The target is a VRR-NUC domain-containing protein from an unclassified Mesorhizobium.

Target sequence: MMVERQLSLFKGKRQKGTKPKPALEFKTHVAVADTLTLGCAPGWLWTHFPAGELRDKVTASRLKRMGLKAGWPDFLLVDPEGHFHCLELKRGNNPLTEAQSAFRDEMGRRGVPYVVARSYDAAIDQLRDWGALRLRIAA

Starting minibinder: QNEFSDKIINLLLKRIKEKAKKKGDPELANKSLKEIEKYIKEKAKKHGVDFITYLLFFFITYVFFD

Backbone model:
């Protein structure tokens, strides 16, 4: 008697929540970008280099036409002293690709921090540790 | 743009110019910092990308990579 109504609700939830896993990764990228938009410390510069397949495909295509190479980090930041910082967002235990590892190795040779964060909280903790976030937003 | 951002932008432009002198690139080495900034802004507009994004991309590719 109640099974038909419950199946309808479950079908809607199932189709909505399970097929594009990339939407959850997108939400983490957007949340970190929003935090930087609202709270980046004075004198820092930053930009977001999202993967092109699922987010802002027009911007990703333009970056590729400029010669953007695979392996660039999701976020590039520059502190007030001109030092670059790289932040890569990864889901779960996903490893760096070969291209990402090559980019990281080049940054390491130049003394440029390259950090992988596997959650929003870890990304924000790293941004705070670098001093990239204003203290008021850190709360 | 604010005064803090202007300081770091000029620092990056200065480093681009210094690299241009070392590479023997007369087109950038002979430009003032203001002319380099204009050059980068024009390129960013041509590619439909904001200035800061293109500046950081250009810096990494020109100064860190050949």
């Amino acid at each position: 008697m109640m099974v038909e109504r419950q199946l309808s609700l479950f079908k809607g939830k199932r189709q909505k929540g399970t097929k594009p896993k990339p939407a959850l990764e997108f939400k983490t990228h957007v949340a970190v970008a929003d935090t930087l938009t609202l709270g980046c410390a004075p004198g820092w510069l930053w930009t977001h280099f999202p993967a092109g397949e699922l987010r802002d495909k027009v911007t990703a295509s333009r970056l590729k036409r400029m010669g953007l190479k695979a392996g660039w980090p999701d976020f590039l930041l520059v502190d007030p002293e001109g030092h670059f910082h790289c932040l890569e967002l990864k889901r779960g235990n996903n490893p760096l690709t070969e291209a990402q590892s090559a980019f990281r190795d080049e940054m390491g040779r130049r003394g440029v921090p390259y950090v992988v964060a596997r959650s929003y909280d870890a990304a924000i903790d790293q941004l705070r540790d670098w001093g990239a976030l204003r203290l008021r937003i850190a709360a | 743009q604010n005064e803090f951002s202007d300081k770091i932008i000029n620092l990056l432009l200065k480093r681009i110019k210094e690299k241009a002198k070392k590479k023997g690139d007369p087109e950038l080495a002979n430009k003032s910092l203001k002319e380099i900034e204009k050059y980068i802004k024009e390129k960013a507009k041509k590619h439909g990308v904001d200035f800061i994004t293109y500046l950081l991309f250009f810096f990494i590719t020109y100064v860190f990579f050949d």

All structures and binding outcomes here are computational predictions, and none has been measured.

## Trial 1: I60Q

With the starting design as the incumbent, I60Q sharply lowered predicted affinity. Ile60, in the binder's fourth helix, had packed against the target's Trp72, Leu76, Phe84 and Phe103. Glutamine no longer reached Phe103, and the binder's Leu12 and Phe64 lost touch with the target's Phe84 and Met107, respectively. A polar amide probably suited this hydrophobic patch poorly, since it gives up water without finding good hydrogen-bond partners.

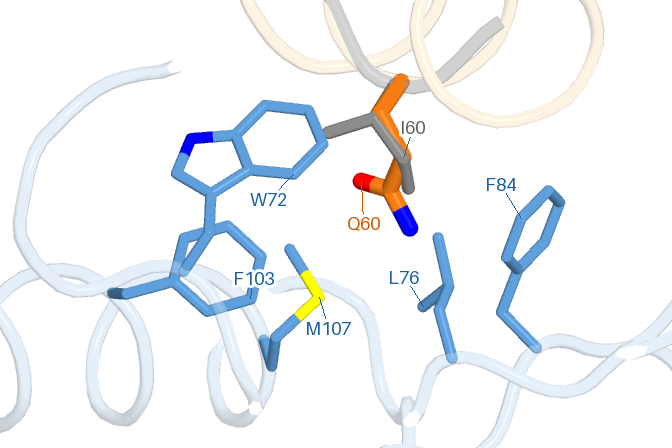
I60Q beside the target's Trp72, Leu76, Phe84 and Phe103, with the old side chain gray, the new one orange and target residues blue. Here and below, any dashes link polar atoms that lie close in one sampled model; the text follows the consensus of the predictions, so the two can differ.

## Trial 2: F59L

After F59L, modelled binding deteriorated versus the incumbent. Both side chains at this fourth-helix position rested on the target's Phe84. In the variant, the binder's Arg15 gained packing against the target's Gly82, but the binder's Leu12 slipped off Phe84. The smaller leucine may have covered that ring less well than an aromatic partner did.

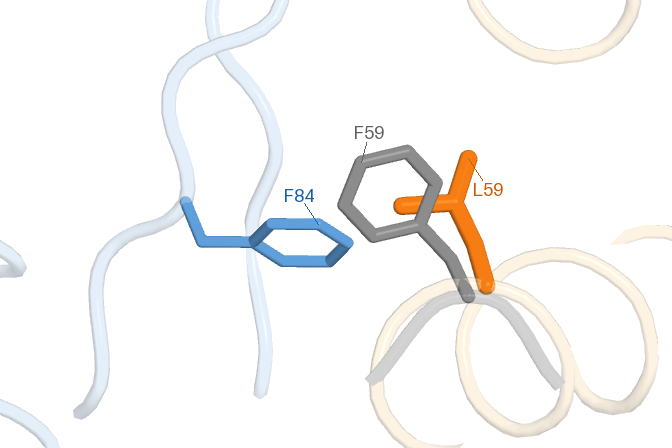
F59L next to the target's Phe84.

## Trial 3: H47Y

The H47Y variant was predicted to associate with the target more readily than the incumbent. His47, in the binder's third helix, had leaned on the target's Met66. Tyrosine kept that contact and extended to Arg65 in the same target helix. Its larger ring plausibly offered more surface to the long methionine and arginine side chains. H47Y was carried forward in the new incumbent.

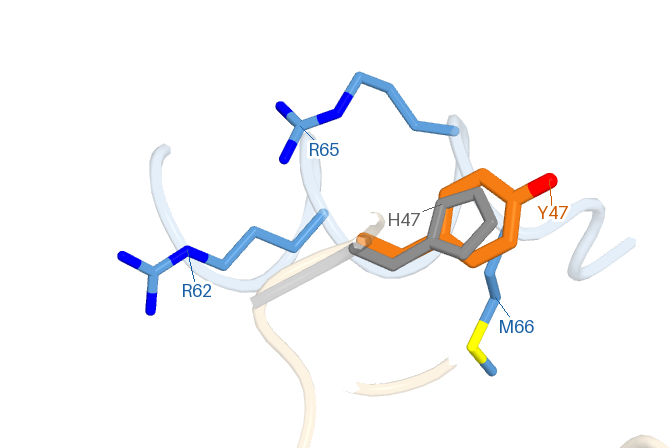
H47Y with the target's Arg62, Arg65 and Met66.

## Trial 4: F57I

Against this new baseline, F57I reduced computed affinity. Phe57, in the binder's fourth helix, had nestled among the target's Met66, Gly67, Leu68 and Trp72. Isoleucine picked up Phe49 but let go of Leu68. Elsewhere, the binder's Ile8 gained the target's Trp44, while its Tyr47, Thr53 and Leu56 lost packing against Arg65, Phe49 and Trp46, respectively. Replacing a flat ring with a branched chain seemed to disturb the fit well beyond the swap itself.

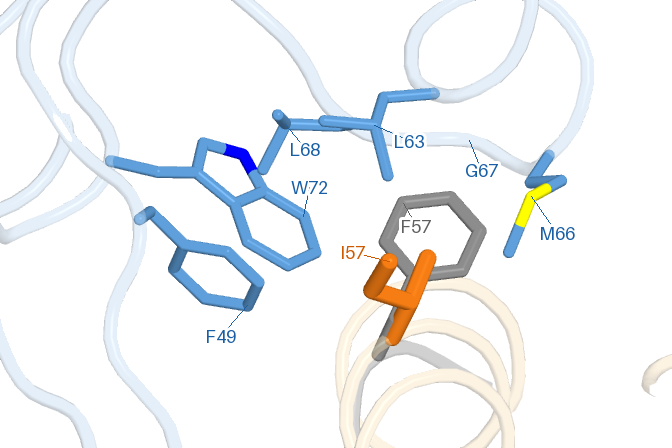
F57I among the target's Phe49, Met66, Gly67, Leu68 and Trp72.

## Trial 5: F57I/F64D

With F57I/F64D, predicted binding fell far below the incumbent's, and no reliable bound structure emerged. The binder's Phe64, further along the fourth helix, had packed against the target's Phe84, Met107, Arg110 and Val112, with a backbone hydrogen bond to Arg110. F57I alone had cost less, so the aspartate appeared to add damage. Despite the nearby arginine, a short, charged side chain was probably a poor substitute in such oily surroundings.

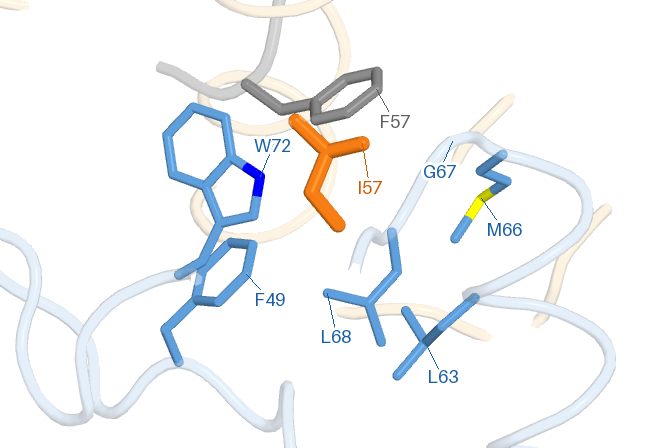
The F57I swap of F57I/F64D, with the target's Phe49, Met66, Leu68 and Trp72.

## Trial 6: F57L

The F57L variant was expected to bind less readily than the incumbent. Leucine preserved the contacts with the target's Met66, Gly67, Leu68 and Trp72 and added Phe49, while the binder's Ile60 gained the target's Leu76. The only loss was the packing of the binder's Tyr47 on the target's Arg65, which F57I had also broken. Together, the two swaps suggested that this site preferred an aromatic ring, and that touching more residues need not mean fitting better.

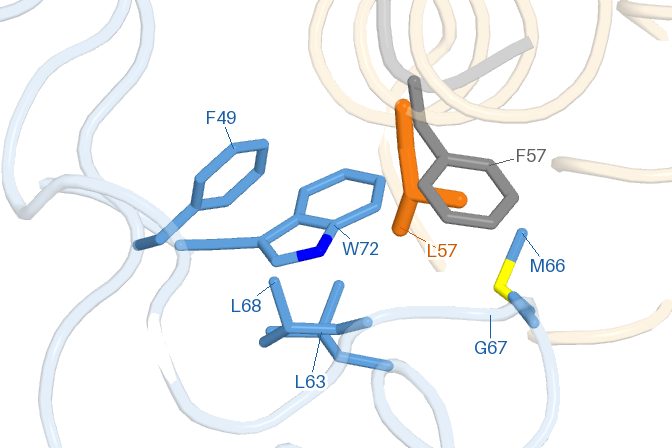
F57L surrounded by the target's Phe49, Met66, Gly67, Leu68 and Trp72.

## Trial 7: L56H/F64D

Relative to the incumbent, L56H/F64D cut predicted affinity steeply and left the binder's placement uncertain. Leu56, in the binder's fourth helix, had lain across the target's strand residues Trp46, Thr47, Val78 and Phe84. The swaps put a polar ring there and a charge in place of the binder's Phe64. Either could have spoiled hydrophobic packing, and their effects could not be separated.

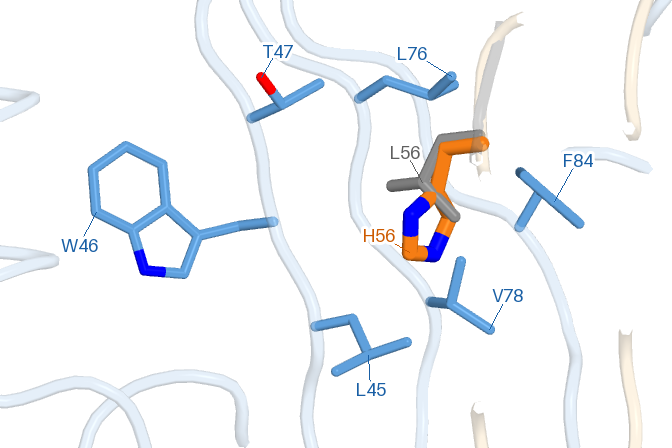
L56H from L56H/F64D, laid onto the incumbent's pose, near the target's Trp46, Thr47, Val78 and Phe84.

## Trial 8: L12P/Y54E

For L12P/Y54E, computed binding deteriorated badly, with no dependable model of the complex. Leu12, in the binder's first helix, had touched the target's Phe84, and Tyr54, in the fourth, had rested on the target's Met66. Proline lacks the backbone hydrogen that a helix needs, while glutamate offers methionine a charge in place of a ring. Both were plausible causes.

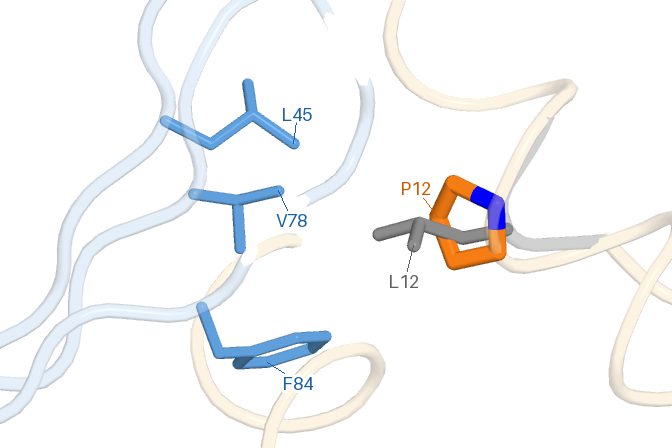
L12P from L12P/Y54E, overlaid on the incumbent's pose, with the target's Leu45, Val78 and Phe84.

## Trial 9: F57L/F64L

The F57L/F64L variant was predicted to associate far less readily than the incumbent, and its bound position could not be trusted. F57L alone had been a milder setback, which implicated the additional swap. Leucine kept binder position 64 hydrophobic, but was probably too small to span the target's Phe84, Met107, Arg110 and Val112. Position 64 had still only been changed alongside another swap.

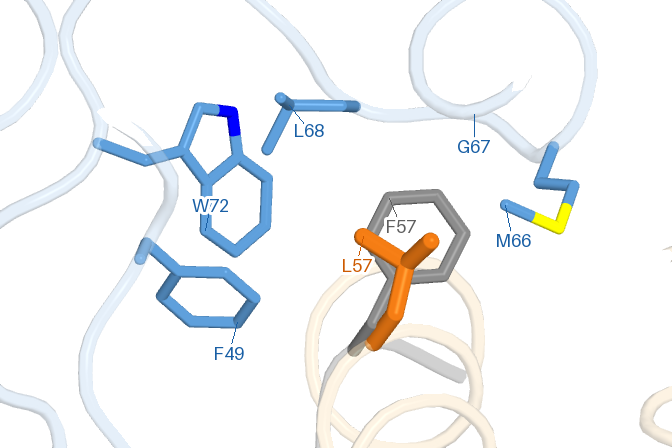
The F57L swap of F57L/F64L, with the target's Phe49, Met66, Leu68 and Trp72.

## Trial 10: L12W/I52T

Compared with the incumbent, L12W/I52T greatly lowered modelled affinity and gave no convincing bound arrangement. The binder's Leu12 had met the target's Phe84, and Ile52, in the fourth helix, had met the target's Leu45. Tryptophan may have crowded the former site, while the smaller, polar threonine may have left Leu45 poorly covered. Neither swap was tested alone.

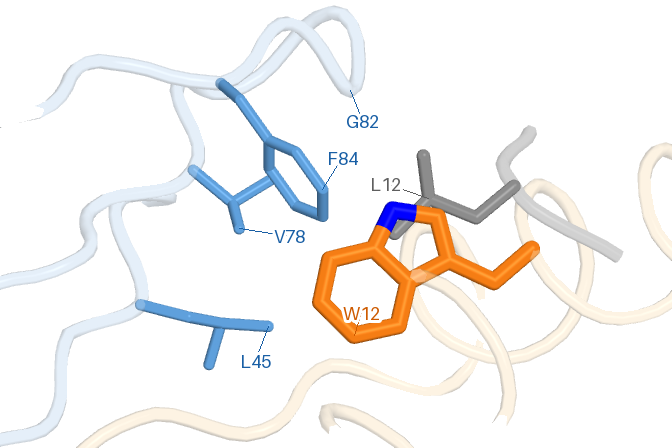
The L12W swap of L12W/I52T, near the target's Leu45, Val78, Gly82 and Phe84.

## Trial 11: L56Q

With L56Q, predicted binding dropped far below the incumbent's. This single swap was enough to leave the binder without a well-defined position on the target. Glutamine is close to leucine in size, so polarity was the likelier problem: it brought an amide to the largely nonpolar surface of the target's Trp46, Thr47, Val78 and Phe84. This also suggested that histidine could have contributed to the loss in trial 7.

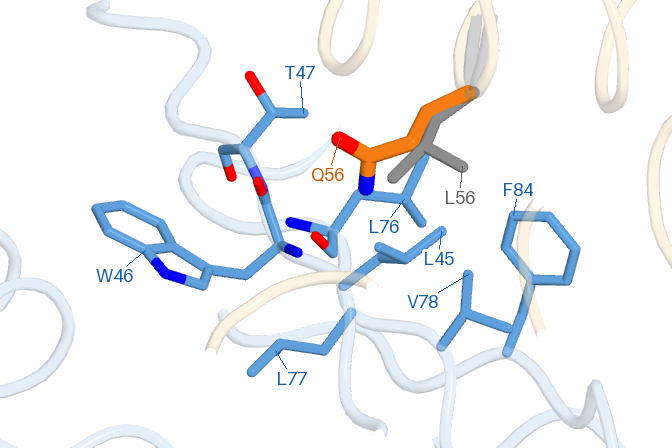
L56Q, placed on the incumbent's pose, facing the target's Trp46, Thr47, Val78 and Phe84.

## Trial 12: I8A/I60V

The I8A/I60V variant was computed to bind more readily than the incumbent. Both side chains shrank yet kept their partners. Ala8, in the binder's first helix, still met the target's Leu45 and Pro80, and Val60 still met Trp72, Phe84 and Phe103. The binder's Lys7 also formed a salt bridge with the target's Glu81, and the binder's Leu12 gained packing on Val78.

Less bulk may have let the helices settle more comfortably, and valine, unlike glutamine, kept position 60 nonpolar. Neither swap could be credited alone. Both joined H47Y in the new incumbent.

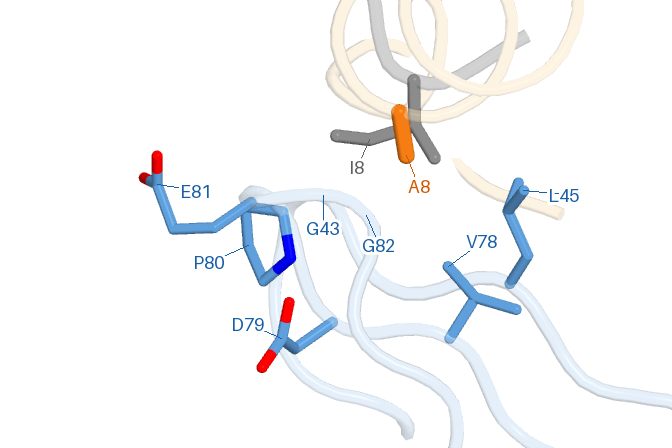
The I8A swap of I8A/I60V, beside the target's Leu45, Val78, Pro80 and Glu81.

## Trial 13: F4Y

Against the updated incumbent, F4Y kept predicted affinity near baseline. Phe4, in the binder's opening loop, had rested on the target's Pro42. Tyrosine retained that contact and added Gly43. The ring-on-proline packing survived, and the extra hydroxyl apparently contributed little, so Phe4 stayed.

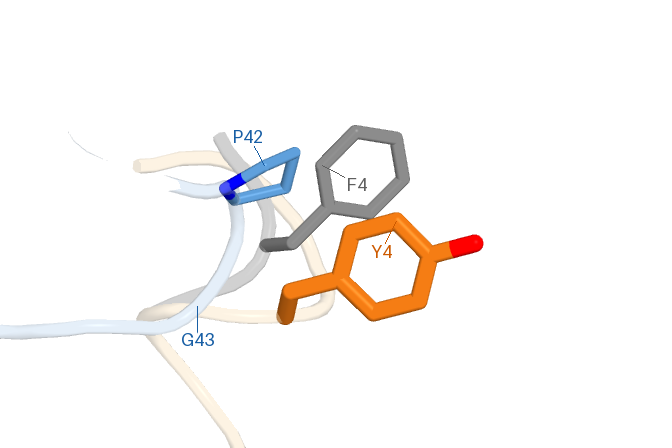
F4Y against the target's Pro42 and Gly43.

## Trial 14: S5F

After S5F, modelled binding held about steady. Ser5, in the binder's first helix, had made a hydrogen bond to the backbone of the target's Trp44. Phenylalanine gave this up and packed against the target's Leu45 instead. The two interactions may have been of similar worth, and the incumbent was unchanged.

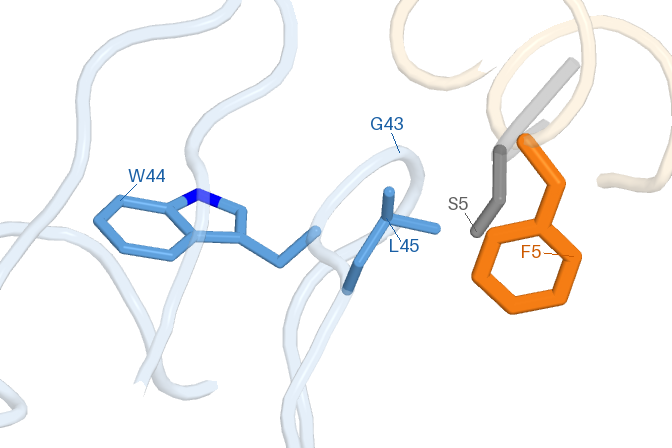
S5F alongside the target's Gly43, Trp44 and Leu45.

## Trial 15: N2S/L56I

The N2S/L56I variant was expected to associate about as readily as the incumbent. In the binder's opening loop, Asn2 had only grazed the target's Pro42 and Gly43, and serine just brushed Gly43. At binder position 56, isoleucine kept the target's Trp46, Thr47, Leu76 and Val78 but lost Leu45 and Phe84. Beside the glutamine result, this suggested that nonpolar character mattered more there than exact shape. Neither swap was adopted.

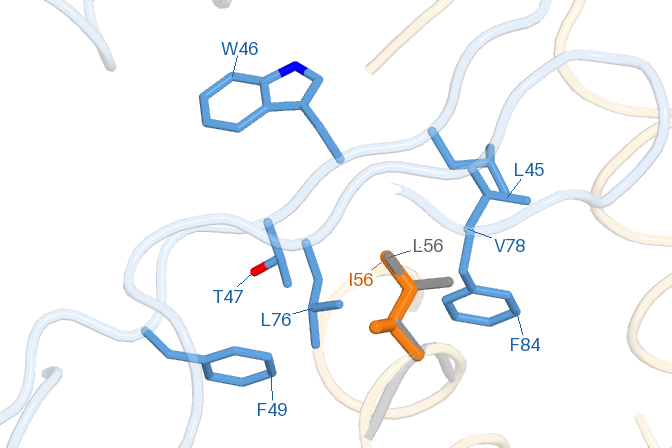
The L56I swap of N2S/L56I, with the target's Leu45, Trp46, Thr47, Leu76, Val78 and Phe84.

## Trial 16: Y47I/V63P

With the incumbent as the baseline, Y47I/V63P lowered predicted affinity drastically, and no credible complex was obtained. The binder's Tyr47 had packed on the target's Arg65 and Met66, with a backbone hydrogen bond to Arg65. The binder's Val63 had scarcely reached the target's Arg110, but a proline there could have distorted the fourth helix right beside Phe64. Loss of the ring, distortion of the helix or both might have been responsible.

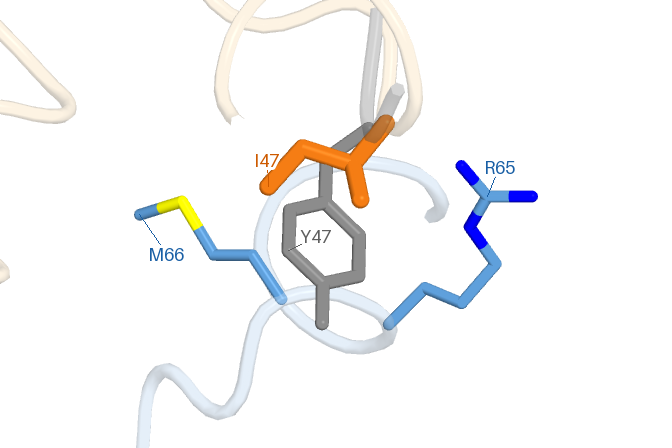
Y47I from Y47I/V63P, superimposed on the incumbent's pose, by the target's Arg65 and Met66.

## The final design

The best design was the incumbent from trial 12, carrying I8A/H47Y/I60V. It was predicted to bind far better than the starting design, with a confidently modelled interface.

Final sequence: QNEFSDKAINLLLKRIKEKAKKKGDPELANKSLKEIEKYIKEKAKKYGVDFITYLLFFFVTYVFFD

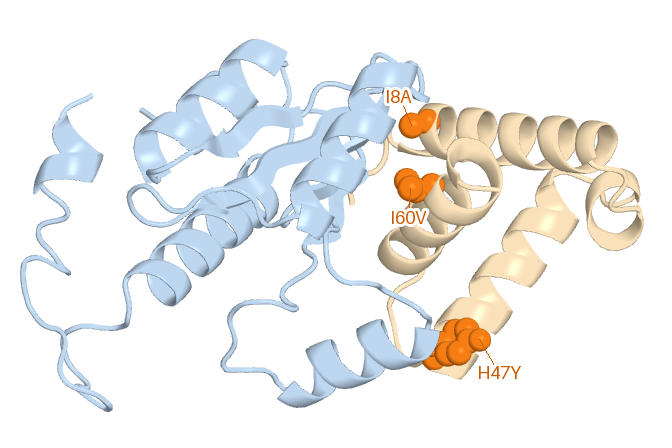
The whole final complex, with the target pale blue, the binder pale orange and the side chains changed by I8A/H47Y/I60V as orange spheres.

## What this target wants

The predictions favored a hydrophobic fourth helix as the core of the binder's interface. Position 56 did well with leucine or isoleucine against the target's strands, and position 60 with isoleucine or valine against the target's Trp72, Phe84 and Phe103. Phenylalanine was preferred at binder position 57, by the target's Met66, Leu68 and Trp72, and at 59, on Phe84. Evidence from paired swaps also supported it at 64, by the target's Met107, Arg110 and Val112.

Outside that core, the models favored tyrosine at binder position 47, against the target's Arg65 and Met66. Alanine at 8, together with valine at 60, was also favorable and came with a salt bridge from the binder's Lys7 to the target's Glu81. Binder positions 2, 4 and 5 tolerated the swaps tried without predicted gain.

Above all, the predictions argued against polar side chains at binder positions 56 and 60, and against trading the core's aromatic rings for aliphatic chains. Helical prolines, charges at 54 or 64, and tryptophan at 12 or threonine at 52 also looked best avoided, though each was tried only alongside another swap.